The target was a diguanylate cyclase (GGDEF) domain-containing protein from Paucidesulfovibrio gracilis.

Target sequence: MDRIDHALARVARYGNRAGLLCLDINTFRSVNESLGLDVGDQVLREAGQRIQSSLREMDTAARMGDDEFVVVLQDIEDADEAVSVGQRIRKSLGRPFAACGTICRELVVSIGISVCPEHGTTVDALLKKADQAMYRAKRHKQGGVALWEDLLVV

Starting minibinder: SKEILEKIYNLLKELINYFGIPMEVEIDEGRLFLEPKENVLGVYPDPDGDFESYEREARYLRKKFKKELIKKVKENPEMKEKFDELIELSKKV

All structures and binding effects described here were computed, and none were measured.

## Mutant 1: P47V/K63Y/E88K

Binder Pro47 grazed target Lys141 and Gln142, Lys63 rested against target Val154, and Glu88 had no lasting contact. The predicted effect was neutral, so the starting sequence remained the working design. Tyr63 still met target Val154, while Val47 and Lys88 found no partner, which probably left the interface much as before.

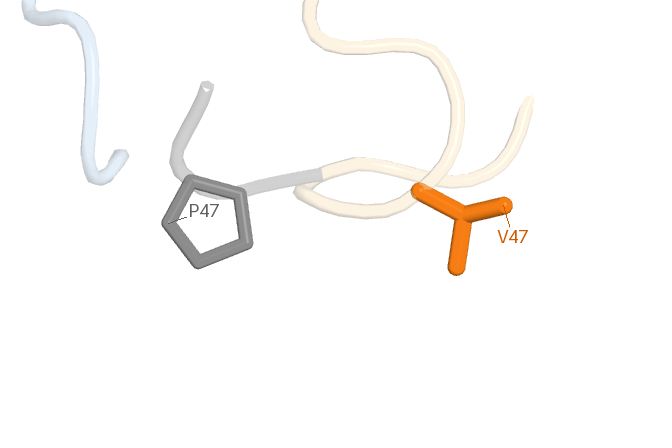
P47V, with the old binder overlaid on the new pose: old side chain gray, new orange, and target residues (blue elsewhere) too distant to draw. Here and below, any dashes link polar atoms that lie close in one sampled model; the discussion ignores those that don't recur across predictions.

## Mutant 2: R62A/I70L/L86A

Arg62, in binder helix 3, formed a salt bridge with target Glu149 near target Arg136. Ile70 brushed the target's Leu152 and Val154, and Leu86 packed against that leucine. The predicted loss was large, and no reliable pose emerged. Removing both a charge pair and hydrophobic bulk may have been responsible.

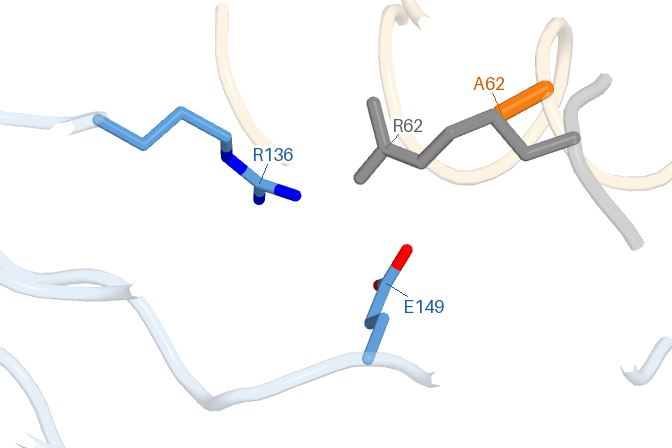
R62A with target Arg136 and Glu149.

## Mutant 3: R59K/K67R

In the same helix, Arg59 hydrogen-bonded to the backbone of target Leu147, and Lys67 lay against target Val154. The calculation showed no clear preference. Lys59 only grazed target Glu149 and Arg67 had no steady partner, suggesting that the original contacts were dispensable.

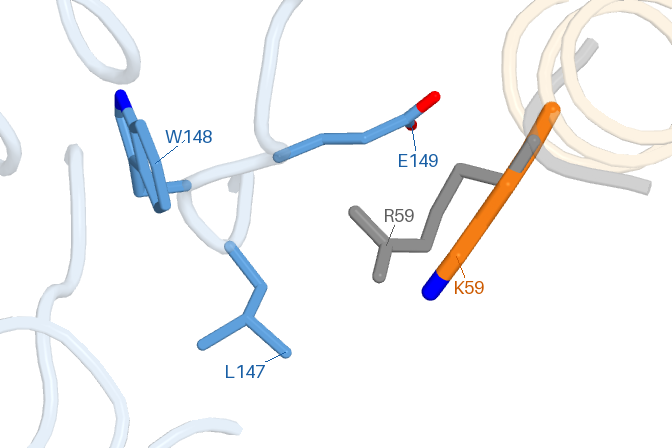
R59K with target Leu147, Trp148 and Glu149.

## Mutant 4: R31M/L32Q/R59K

Arg31, in binder strand 2, paired with target Asp131 and lay across Gln132 and Tyr135. Leu32 made a backbone hydrogen bond to target Gln132 and touched Leu151, while binder Arg59 held target Leu147.

This mutant was a poorer predicted binder. Met31 kept the packing without the salt bridge, Gln32 scarcely reached target Leu151, and binder Glu55 replaced Glu35 opposite target Arg136. Since R59K had been tolerated earlier, the strand substitutions were the likelier cause.

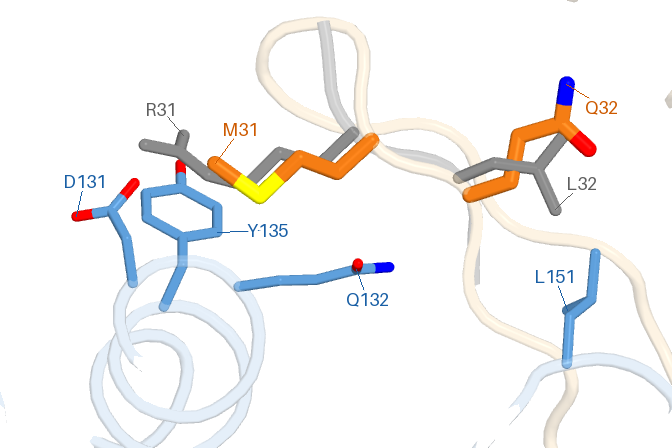
R31M/L32Q with target Asp131, Gln132, Tyr135 and Leu151.

## Mutant 5: I16F/E35D/E88K

Of these binder residues, only Glu35 in strand 2 had a steady partner, target Arg136. Predicted binding was essentially unchanged. The shorter Asp35 bridged to target Arg136 and Arg139, so either acid appeared to suit this basic patch. Phe16 and Lys88 stayed out of contact.

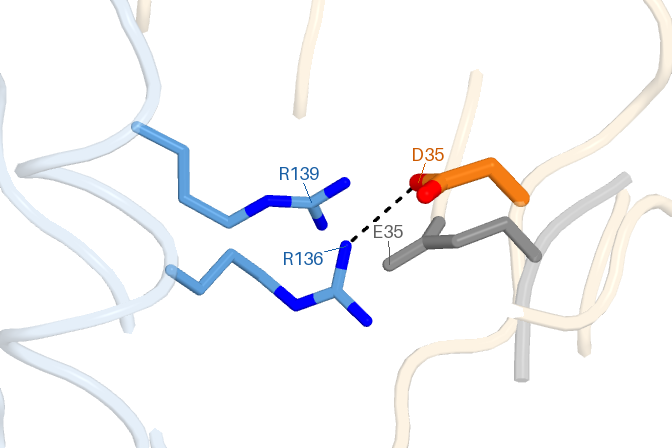
E35D with target Arg136 and Arg139.

## Mutant 6: F33L/E55R

Binder Phe33 sat against Tyr135, Arg136 and Arg139 on a target helix, and binder Glu55 lightly touched Arg136. The calculation strongly disfavored the pair and gave no dependable pose. Leucine may have lacked the flat surface this patch preferred, or Arg55 may have been repelled by the target's arginines.

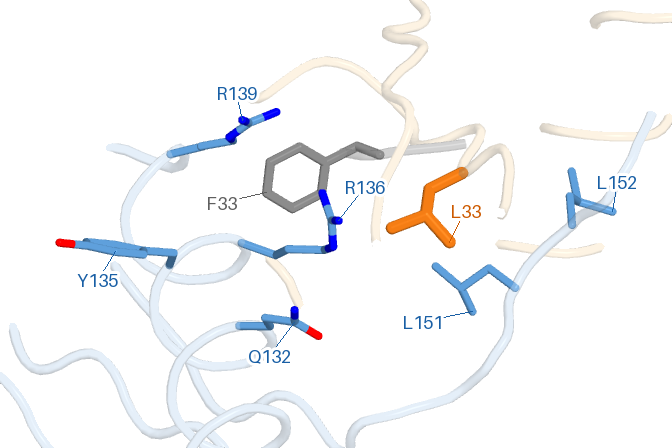
F33L with target Gln132, Tyr135, Arg136, Arg139, Leu151 and Leu152.

## Mutant 7: R31Y/F51S/K63Q

Binder Arg31 bridged to target Asp131, and Lys63 touched target Val154. Phe51, in helix 3, nestled among target Ala137, His140, Gly144, Val145 and Ala146.

The predicted effect was positive, and this became the working design. Tyr31 spread over target Lys128, Asp131, Gln132 and Tyr135, hydrogen-bonding to the aspartate. Ser51 touched target His140 and hydrogen-bonded to target Arg90, while Gln63 made only faint contacts. Binder Arg59 also gained a salt bridge to target Glu149. Tyrosine's broad ring and polar tip plausibly helped, although no substitution was tested alone.

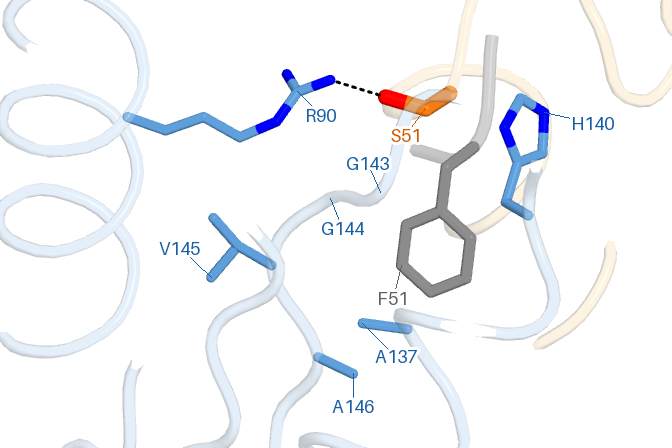
F51S with target Arg90, Ala137, His140, Gly143, Gly144, Val145 and Ala146.

## Mutant 8: E26D/R62H/K67D

Binder Glu26, in strand 1, paired with target Arg139, Arg62 paired with target Glu149, and Lys67 touched target Val154. A large predicted loss followed, leaving the pose uncertain. Making helix 3 less positive near the acidic Glu149 was one possible cause, and shortening residue 26 another.

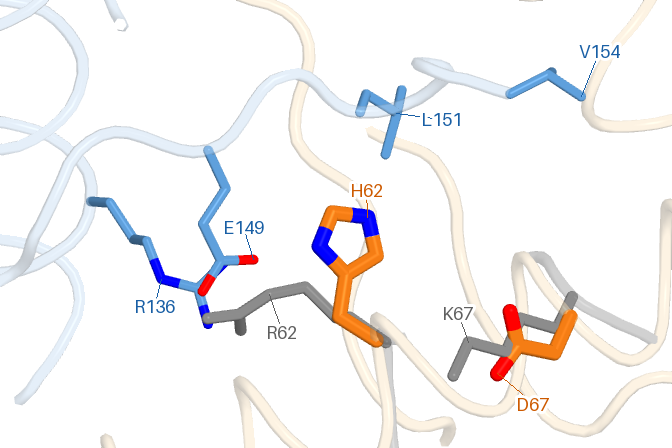
R62H/K67D with target Arg136, Glu149, Leu151 and Val154.

## Mutant 9: Y31H/F33H/Q63N

Binder Tyr31 and Phe33 covered the target helix between Lys128 and Arg136, while Gln63 skimmed target Glu149 and Val154. The result was a much poorer predicted binder.

His31 retained only target Gln132 and Tyr135, His33 shifted to target Arg139, and Asn63 met target Val154. Binder Glu35 and Lys66 lost their salt bridges, though Glu55 gained one. The smaller, more polar rings probably covered the helix less well.

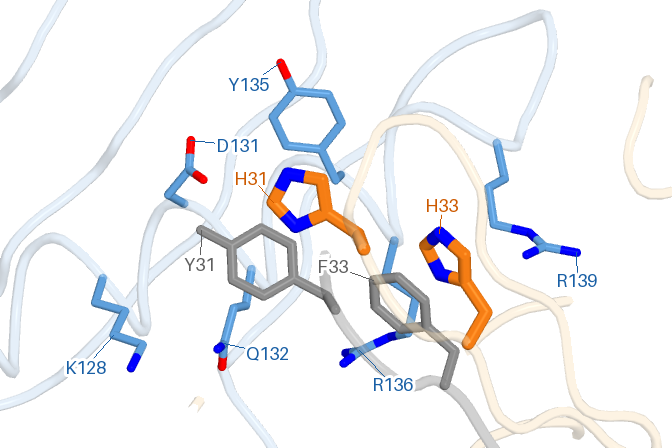
Y31H/F33H with target Lys128, Asp131, Gln132, Tyr135, Arg136 and Arg139.

## Mutant 10: L5K/I70T/S90R

Binder Leu5 and Ser90 had no stable contacts, and Ile70 just reached target Leu152 and Val154. The calculation favored this mutant, making it the working design.

From binder helix 4, the new Arg90 formed a salt bridge with target Asp150 and leaned on Leu152. Binder Lys5 and Thr70 had no steady partners, so arginine's reach and charge offered the simplest explanation, though an unproven one.

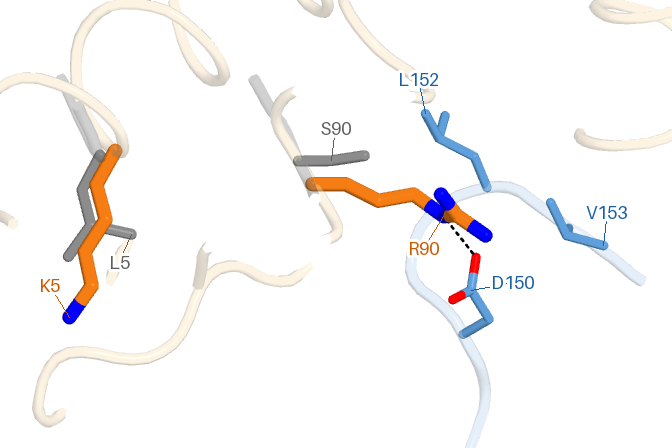
S90R/L5K with target Asp150, Leu152 and Val153.

## Mutant 11: E35L/R62E/I87L

Binder Glu35 now bridged target Arg136 and Arg139, Arg62 paired with target Glu149, and Ile87 touched target Leu152. The predicted effect was negative.

Leu35 merely rested on target Arg139, and Leu87 kept the old contact. Glu62 paired with target Arg136 but also lay against Glu149, which lost its bridge to binder Lys66. The new charge pair apparently did not repay those given up.

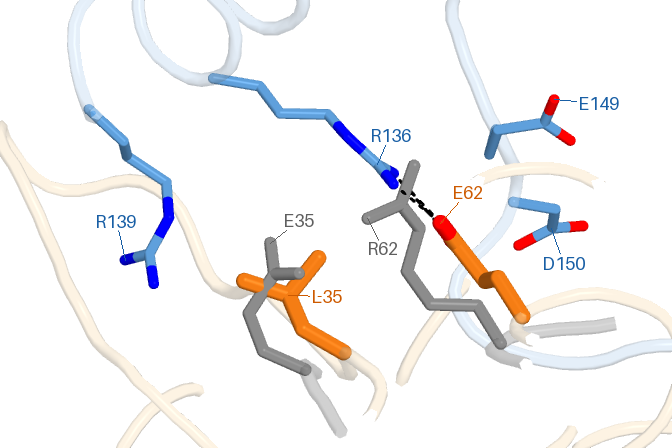
R62E/E35L with target Arg136, Arg139, Glu149 and Asp150.

## Mutant 12: Y31W/E35G/L86F

Binder Tyr31 hydrogen-bonded to target Asp131, Glu35 engaged target Arg136 and Arg139, and Leu86 met target Leu152. This combination was heavily disfavored by the calculation. With no trustworthy pose, crowding by the larger rings and loosening of the strand by glycine remained conjectures.

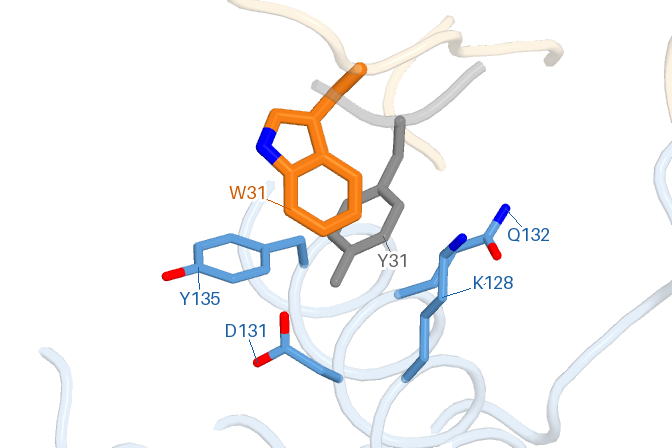
Y31W overlaid on the earlier design's pose, with target Lys128, Asp131, Gln132 and Tyr135.

## Mutant 13: E52Q/L86V

Binder Glu52 lay against target Gln87, and Leu86 against target Leu152. Neither a clear gain nor a loss was predicted, and the working design stood. Gln52 hydrogen-bonded to the backbone of target Val145. Val86 still reached Leu152, although binder Arg90 no longer did, so small changes may have cancelled.

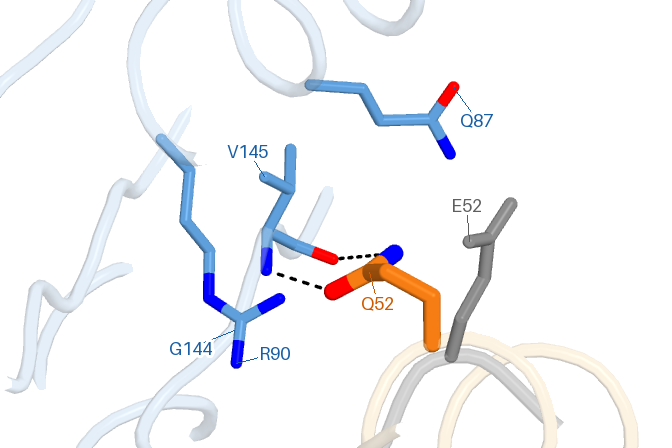
E52Q with target Gln87, Arg90, Gly144 and Val145.

## Mutant 14: R62K/V93W

Binder Arg62 contacted target Arg136 and Glu149, while the terminal Val93 grazed target Lys128. The predicted effect was strongly negative.

Lys62 kept the Glu149 salt bridge but stopped packing against Arg136, and Trp93 remained peripheral. Binder Lys66 lost its bridge to target Glu149, and Glu35 its bridge to target Arg139. Arginine's flat guanidinium group may have organized this network, but the contacts did not fully explain so large a loss.

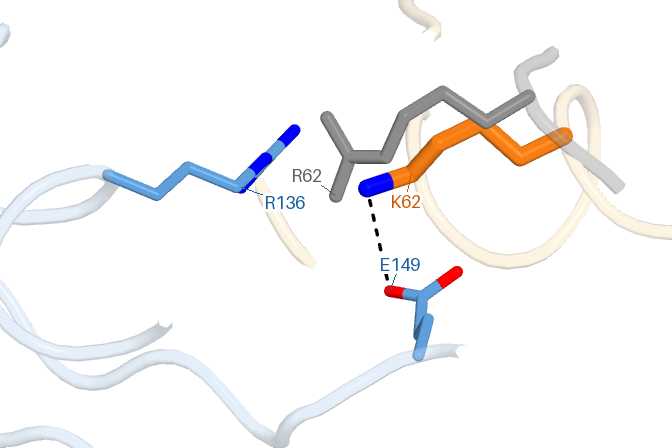
R62K with target Arg136 and Glu149.

## Mutant 15: L12Y/D28Q/R62Y

Leu12, in binder helix 1, touched target Leu151 and Leu152. Asp28 brushed target Arg139, and Arg62 bridged to target Glu149. This was a far poorer predicted binder, and it could not be placed with confidence. Tyrosine could not supply the charge at 62 and may have fitted badly at 12.

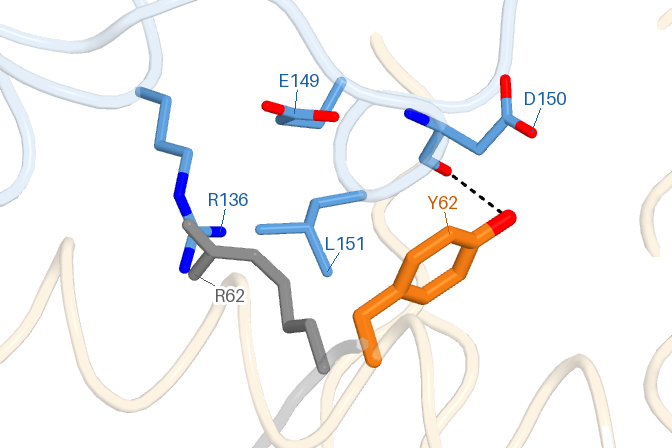
R62Y with target Arg136, Glu149, Asp150 and Leu151.

## Mutant 16: D28I/N39V

Binder Asp28, in strand 1, only skimmed target Arg139, and Asn39 in helix 2 had no steady contact. The substitutions brought a predicted gain and were kept.

Ile28 and Val39 both grazed target Arg139, which lost its bridge to binder Glu35, while binder Gly49 gained a backbone hydrogen bond to target His140. These contacts did not clearly explain the improvement.

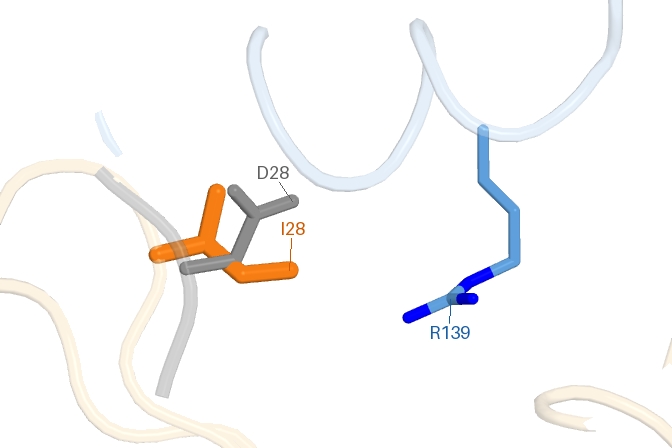
D28I with target Arg139.

## What the predictions favored

Mutant 16 was the best design, a far better predicted binder than the start. It combined R31Y/F51S/K63Q, L5K/I70T/S90R and D28I/N39V.

Final sequence: SKEIKEKIYNLLKELINYFGIPMEVEIIEGYLFLEPKEVVLGVYPDPDGDSESYEREARYLRQKFKKELTKKVKENPEMKEKFDELIELRKKV

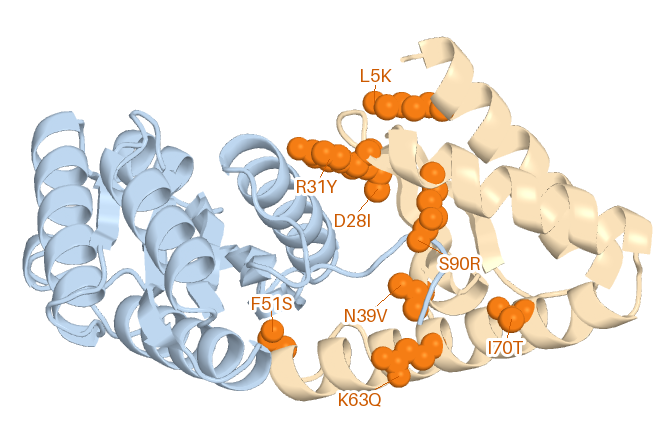
The final complex, with the target pale blue, the binder pale orange and side chains differing from the start as orange spheres.

Because substitutions always came in groups, the preferences at each position were inferences. Against the target helix, the predictions favored tyrosine at binder position 31 for packing and hydrogen bonding, phenylalanine at 33, and acids at 26 and 35 facing target Arg139 and Arg136. Along the target's tail, they favored binder Arg62 and Lys66 beside Glu149, binder Arg90 beside Asp150, and aliphatic side chains at 12, 32, 86 and 87 around target Leu151 and Leu152.

Binder positions 59 and 63 tolerated change, and 51 did not need a ring. The changes to avoid were those found only in disfavored mutants, chiefly methionine, histidine or tryptophan at 31, replacement of Phe33, loss of the acid at 35, and every tested replacement of Arg62, even lysine.